# Nanobody substitutions against a bacterial glyoxalase-domain protein

The target was a bacterial glyoxalase/fosfomycin resistance/dioxygenase domain-containing protein.

Target sequence: MIKKLTPVLVVEAIESILPLWDALGFQRTAEVPHGDRLGFVILQSGAAELMYQTFDSVRADEPRVGQTFGRAGLFIEVDDLEMIAKRVPKGIEVVVERRKTFYGATEMILRDAAGNTVVLAEMEK

Starting nanobody, numbered sequentially along the chain: QVQLQESGGGLVQAGGSLRLSCAASGSTFIFRIMGWYRQAPGKQRELVAVIFDEHTNYADSVKGRFTISRDNAKNTVYLQMDSLRPEDTAVYYCNARLHPMYTKQYWGQGTQVTVSS

Every structure and binding outcome below was computed, and none was measured.

## CDR1 and CDR3

The first step made three substitutions in the binder: F29->G, I33->E and R97->Y. F29 had rested on target A30, I33 on target F102 and Y103, and R97 on target F102. The predicted change in binding was a large decrease, and the starting design remained the reference, the best so far. No reliable pose emerged. Removing a ring and placing a charge against aromatic residues were both plausible causes.

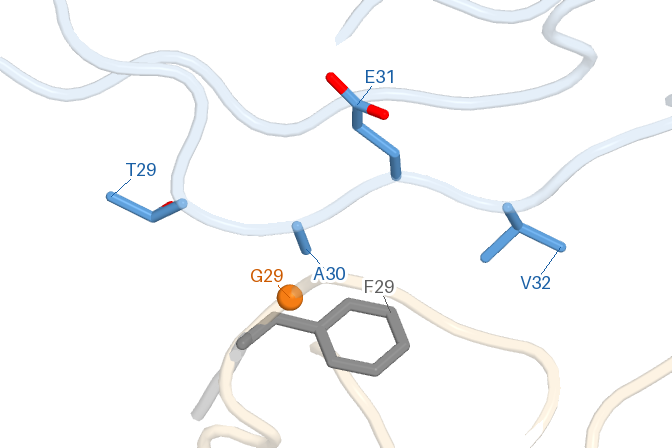
F29->G near target A30 and V32, with the old side chain gray, the new one orange and target residues blue. Here and below, any dashes link polar atoms that lie close in one sampled model; some don't hold up in repeat predictions, and the text doesn't count them.

P100->R replaced a CDR3 proline lying against target F75 and Y103. Were the binder to take this on, the predicted result would be a severe loss of binding. The complex could not be placed with confidence, perhaps because a long, charged side chain suited neither the aromatic site nor the loop's shape.

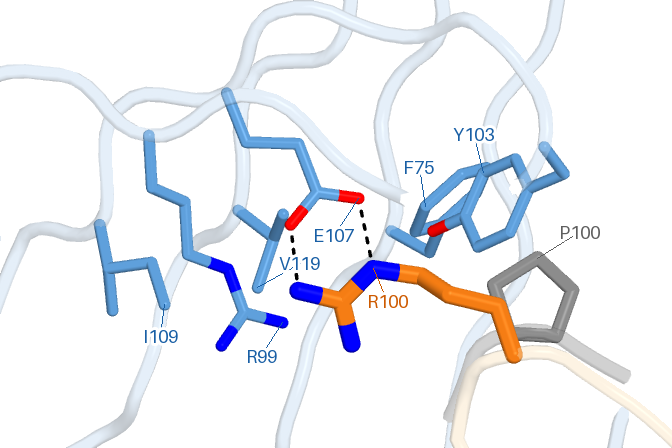
P100->R near target F75 and Y103.

Y102->W and T103->H came together. Binder Y102 had contacted target V32, F40 and Q53, while T103 grazed target D61 and E62. Put simply, the pair was predicted to make the binder stick far less tightly. Again there was no dependable pose, and crowding by the larger rings could only be suspected.

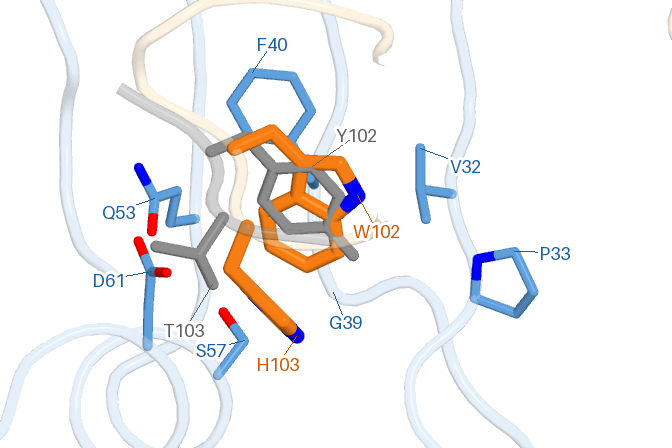
Y102->W and T103->H near target V32, F40, Q53 and D61.

R97->G and M101->S shortened the arginine on target F102 and the methionine among target V8, M51, G73, F75 and V119. The pair appeared to help predicted binding and became the reference. G97 only brushed target F102, and S101 met only target F40. Binder H55 and N57 gained hydrogen bonds to target E77 and the E124 backbone, respectively, although N57 lost one to the target F102 backbone. The binder seemed to have settled differently.

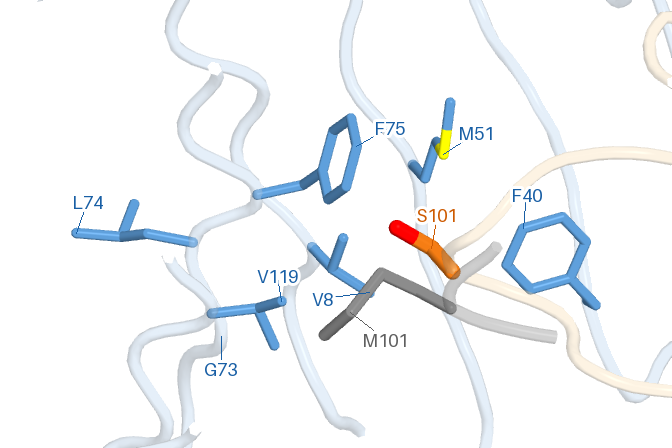
M101->S near target V8, F40, M51 and F75.

F29->Y and N95->F altered a ring on target A30 and V32 and an asparagine at the fringe of target F102. Modelled engagement fell relative to the reference. Y29 kept its partners and F95 reached target F102 and Y103, but binder I33 and F52 lost aromatic contacts. The added bulk may have displaced existing packing.

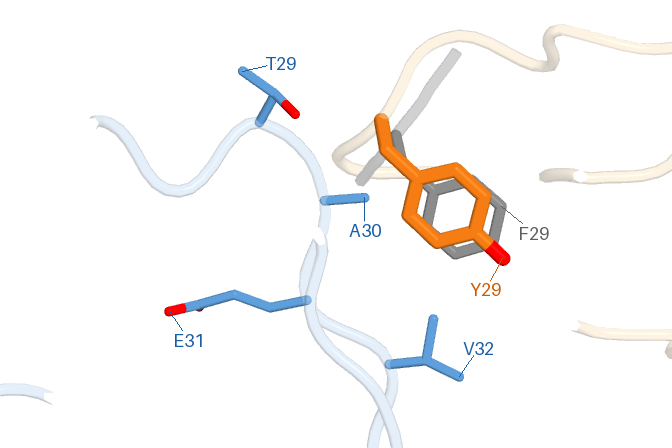
F29->Y near target A30 and V32.

S101->M reverted the serine beside target F40. The computed change in binding was an increase, and this design became the reference. Methionine again reached target V8, G73, F75 and V119, apparently filling a hydrophobic pocket that serine could not. Since only R97->G now differed from the start, it accounted for the earlier gain, possibly by relieving crowding near target F102.

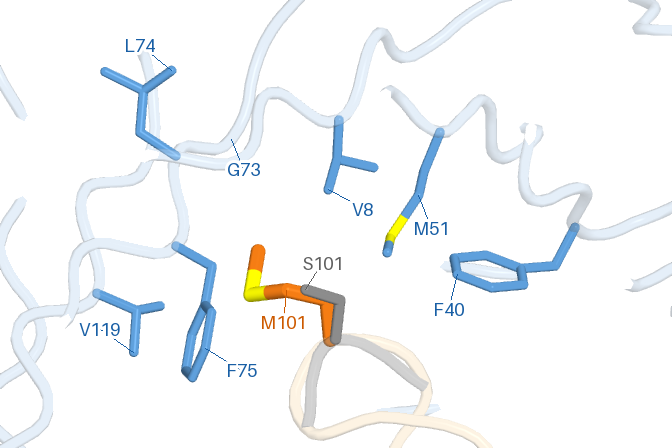
S101->M near target V8, G73, F75 and V119.

## Side chains facing target F40, F75 and Y103

I33->V trimmed the side chain on target F102 and Y103, while L98->F enlarged the one on target A30, F40 and I42. Adopting both would bring a predicted loss of binding. V33 kept its partners, but F98 exchanged its own for target V32, which binder F29 no longer touched. The ring may have fitted poorly where leucine had sat.

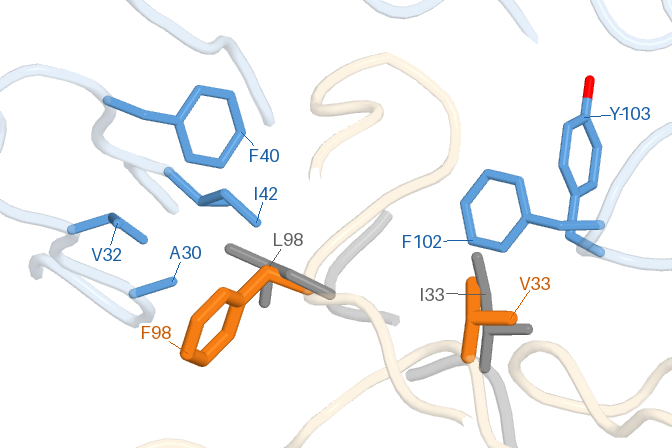
L98->F and I33->V near target A30, V32, F40, I42, F102 and Y103.

The next step combined V50->D, Y102->L and T103->Y. Binder V50 had touched target Y103, binder Y102 had covered target V32 and F40, and T103 had hydrogen-bonded to target D61. In short, the binder was expected to hold less tightly. D50 traded packing for a hydrogen bond to the target G104 backbone, and L102 kept its partners. The new tyrosine touched target D61 and F102 but retained only the backbone hydrogen bond. Placing a carboxylate beside an aromatic surface was one possible cost.

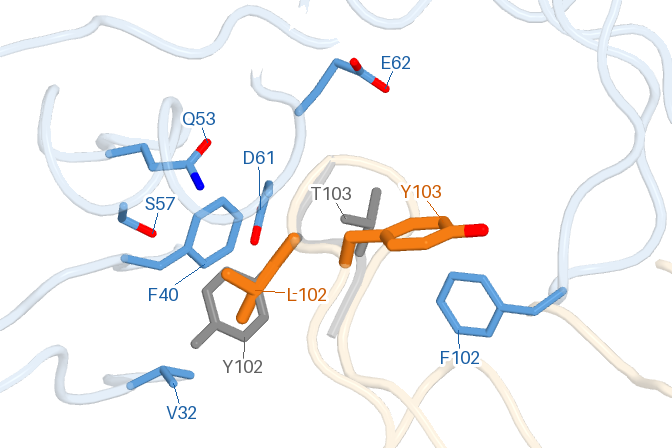
Y102->L and T103->Y near target V32, F40 and D61.

P100->V changed the proline on target F75 and Y103. This appeared to hurt predicted binding badly. Valine touched the same residues, yet binder F52 and H99 both lost target F75. Taken with the arginine result, this suggested that proline mattered for loop geometry as well as nonpolar contact.

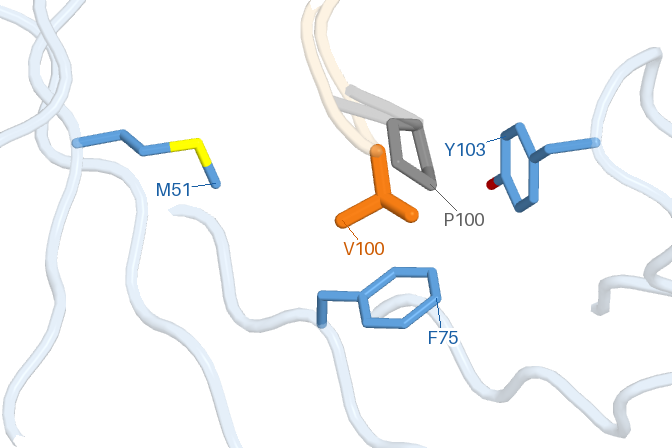
P100->V near target F75 and Y103.

I33->M replaced the isoleucine against target F102 and Y103. Predicted engagement was reduced relative to the reference. Methionine kept both partners, and binder Y37 even gained contact with target F102. The contacts did not explain the decline, though methionine's flexibility may have been a cost.

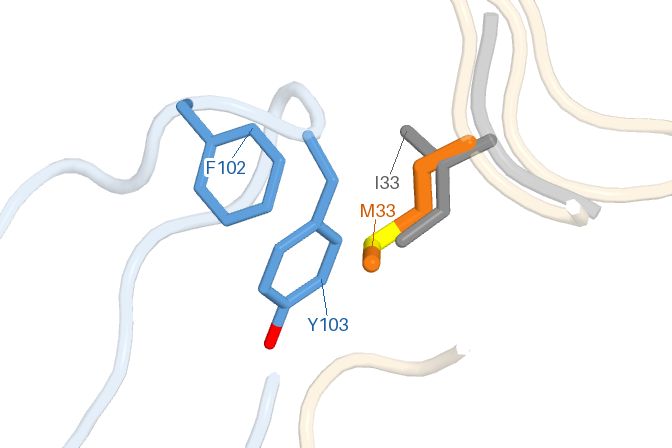
I33->M near target F102 and Y103.

## The rim of the interface

F29->N and V50->S put polar residues where the binder had touched target A30 and V32, and target Y103, respectively. Computed binding was about unchanged, so the reference stood. N29 stayed on target A30 and hydrogen-bonded to the target E31 backbone, while S50 still met target Y103. New backbone hydrogen bonds, including one between binder I30 and target T29, may have offset lost packing.

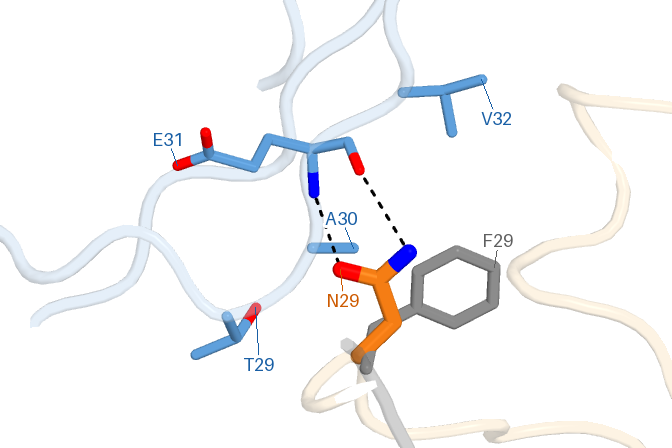
F29->N near target T29, A30, E31 and V32.

N57->H, T103->P and Q105->E followed. N57 had lain on target G104 and E124, T103 had bonded to target D61, and Q105 had touched target F102. With all three, the predicted result was improved binding, and they entered the reference. H57 and E105 kept the same partners, while P103 gave up the hydrogen bonds and rested on target R64. Proline may have stiffened the loop, but no substitution could be credited individually.

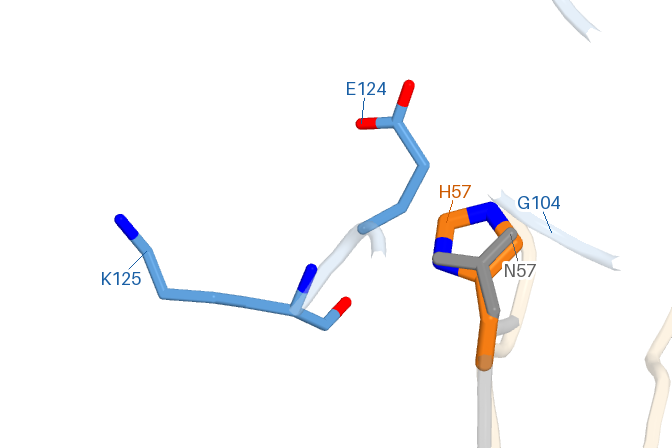
N57->H near target G104 and E124.

H57->N, H99->Y and E105->V changed residues lying, respectively, on target G104 and E124, on M51 and F75, and on F102. Simply put, the modelled binder stuck less tightly. N57 bonded to the target E124 backbone but left G104, and V105 stayed on target F102. Y99 gained a hydrogen bond to target T6 but lost F75, perhaps a poor exchange.

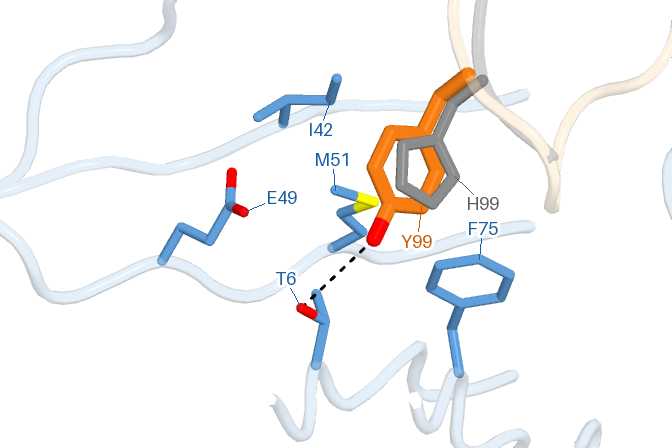
H99->Y near target T6, M51 and F75.

## Around target E31 and F102

T28->S and D53->N altered a threonine bonded to the target E31 backbone and an aspartate with no stable target partner. The pair seemed to weaken predicted binding. S28 kept the hydrogen bond, N53 found no steady partner, and a few contacts were gained elsewhere, leaving the decline unexplained.

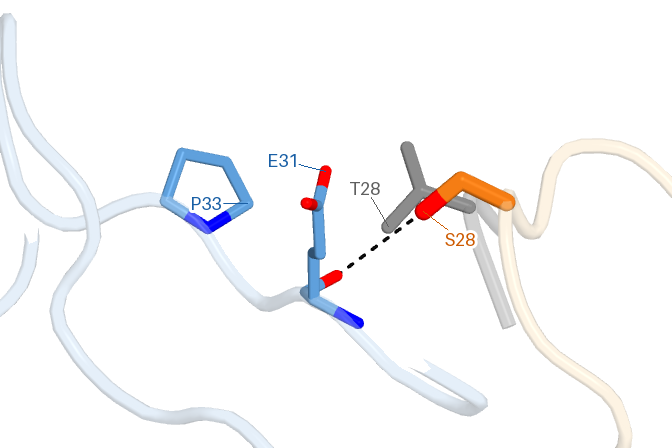
T28->S near target E31 and P33.

T28->S was then made alone, at the same contact with target E31. Modelled engagement was lower than that of the reference. The hydrogen bond survived, so threonine's branched side chain may have helped to hold the local conformation.

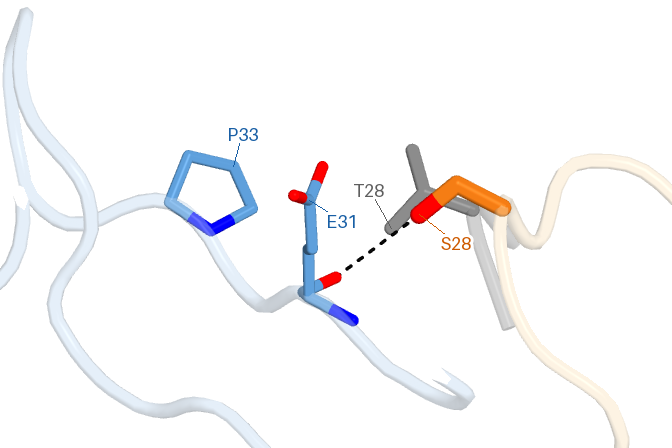
T28->S alone, near target E31 and P33.

G97->Y placed a ring where glycine had only skimmed target F102. The predicted change in binding was a decrease. Y97 lay against target F102, but binder E105 lost that contact, suggesting competition for the same surface.

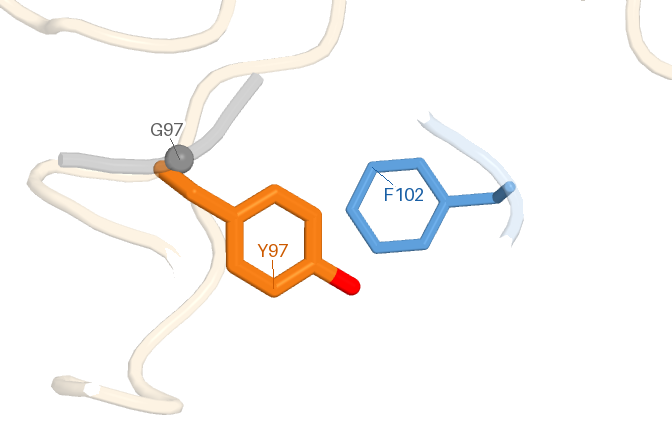
G97->Y near target F102.

D53->N and G97->Y were combined, replacing the unpartnered aspartate and the glycine near target F102. Were the binder to carry both, essentially no change in binding would be expected, and the reference was retained. Y97 again met target F102, N53 grazed target K4, and binder R32 moved away from the like charge of that lysine. D53->N thus appeared to offset the tyrosine's cost, perhaps indirectly.

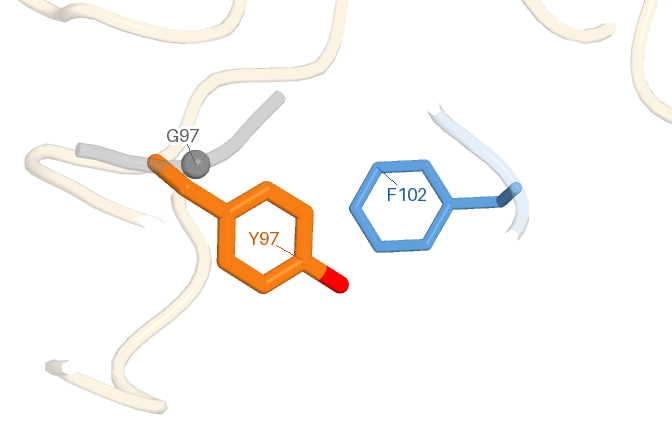
G97->Y near target F102, in the design also carrying D53->N.

## The resulting interface

The best design carried N57->H, R97->G, T103->P and Q105->E. Its predicted binding was far better than that of the start, with a moderately confident interface.

Final sequence: QVQLQESGGGLVQAGGSLRLSCAASGSTFIFRIMGWYRQAPGKQRELVAVIFDEHTHYADSVKGRFTISRDNAKNTVYLQMDSLRPEDTAVYYCNAGLHPMYPKEYWGQGTQVTVSS

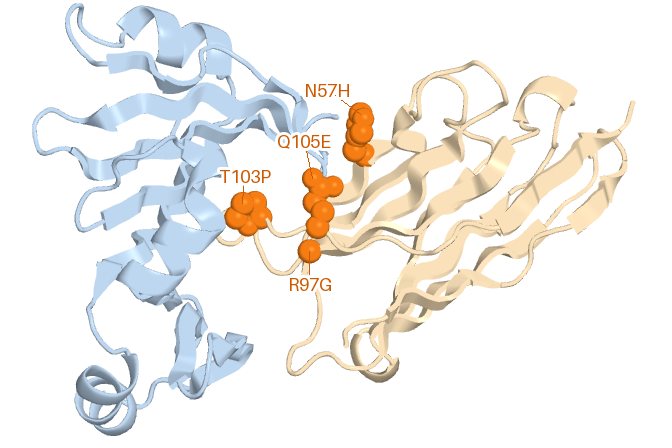
The final complex, with the target pale blue, the binder pale orange and side chains differing from the start as orange spheres.

The predictions favored a mainly hydrophobic CDR3 core, with proline at binder position 100 against target F75 and Y103, and methionine at 101 reaching target V8, G73, F75 and V119. L98, H99 and Y102 flanked this core, and designs enlarging them fared worse, though always alongside other substitutions. Binder I33 and F52 covered target Y103, with isoleucine preferred to methionine at 33.

At the rim, the predictions favored threonine over serine at binder position 28, glycine at 97, and H57, P103 and E105 as a group. Binder R32 paired with target E49 and H55 with target E77, although neither was varied. Small polar residues were tolerated together at 29 and 50. The changes to avoid were replacing P100, shortening M101 to serine and, less consistently, adding bulk beside target F102.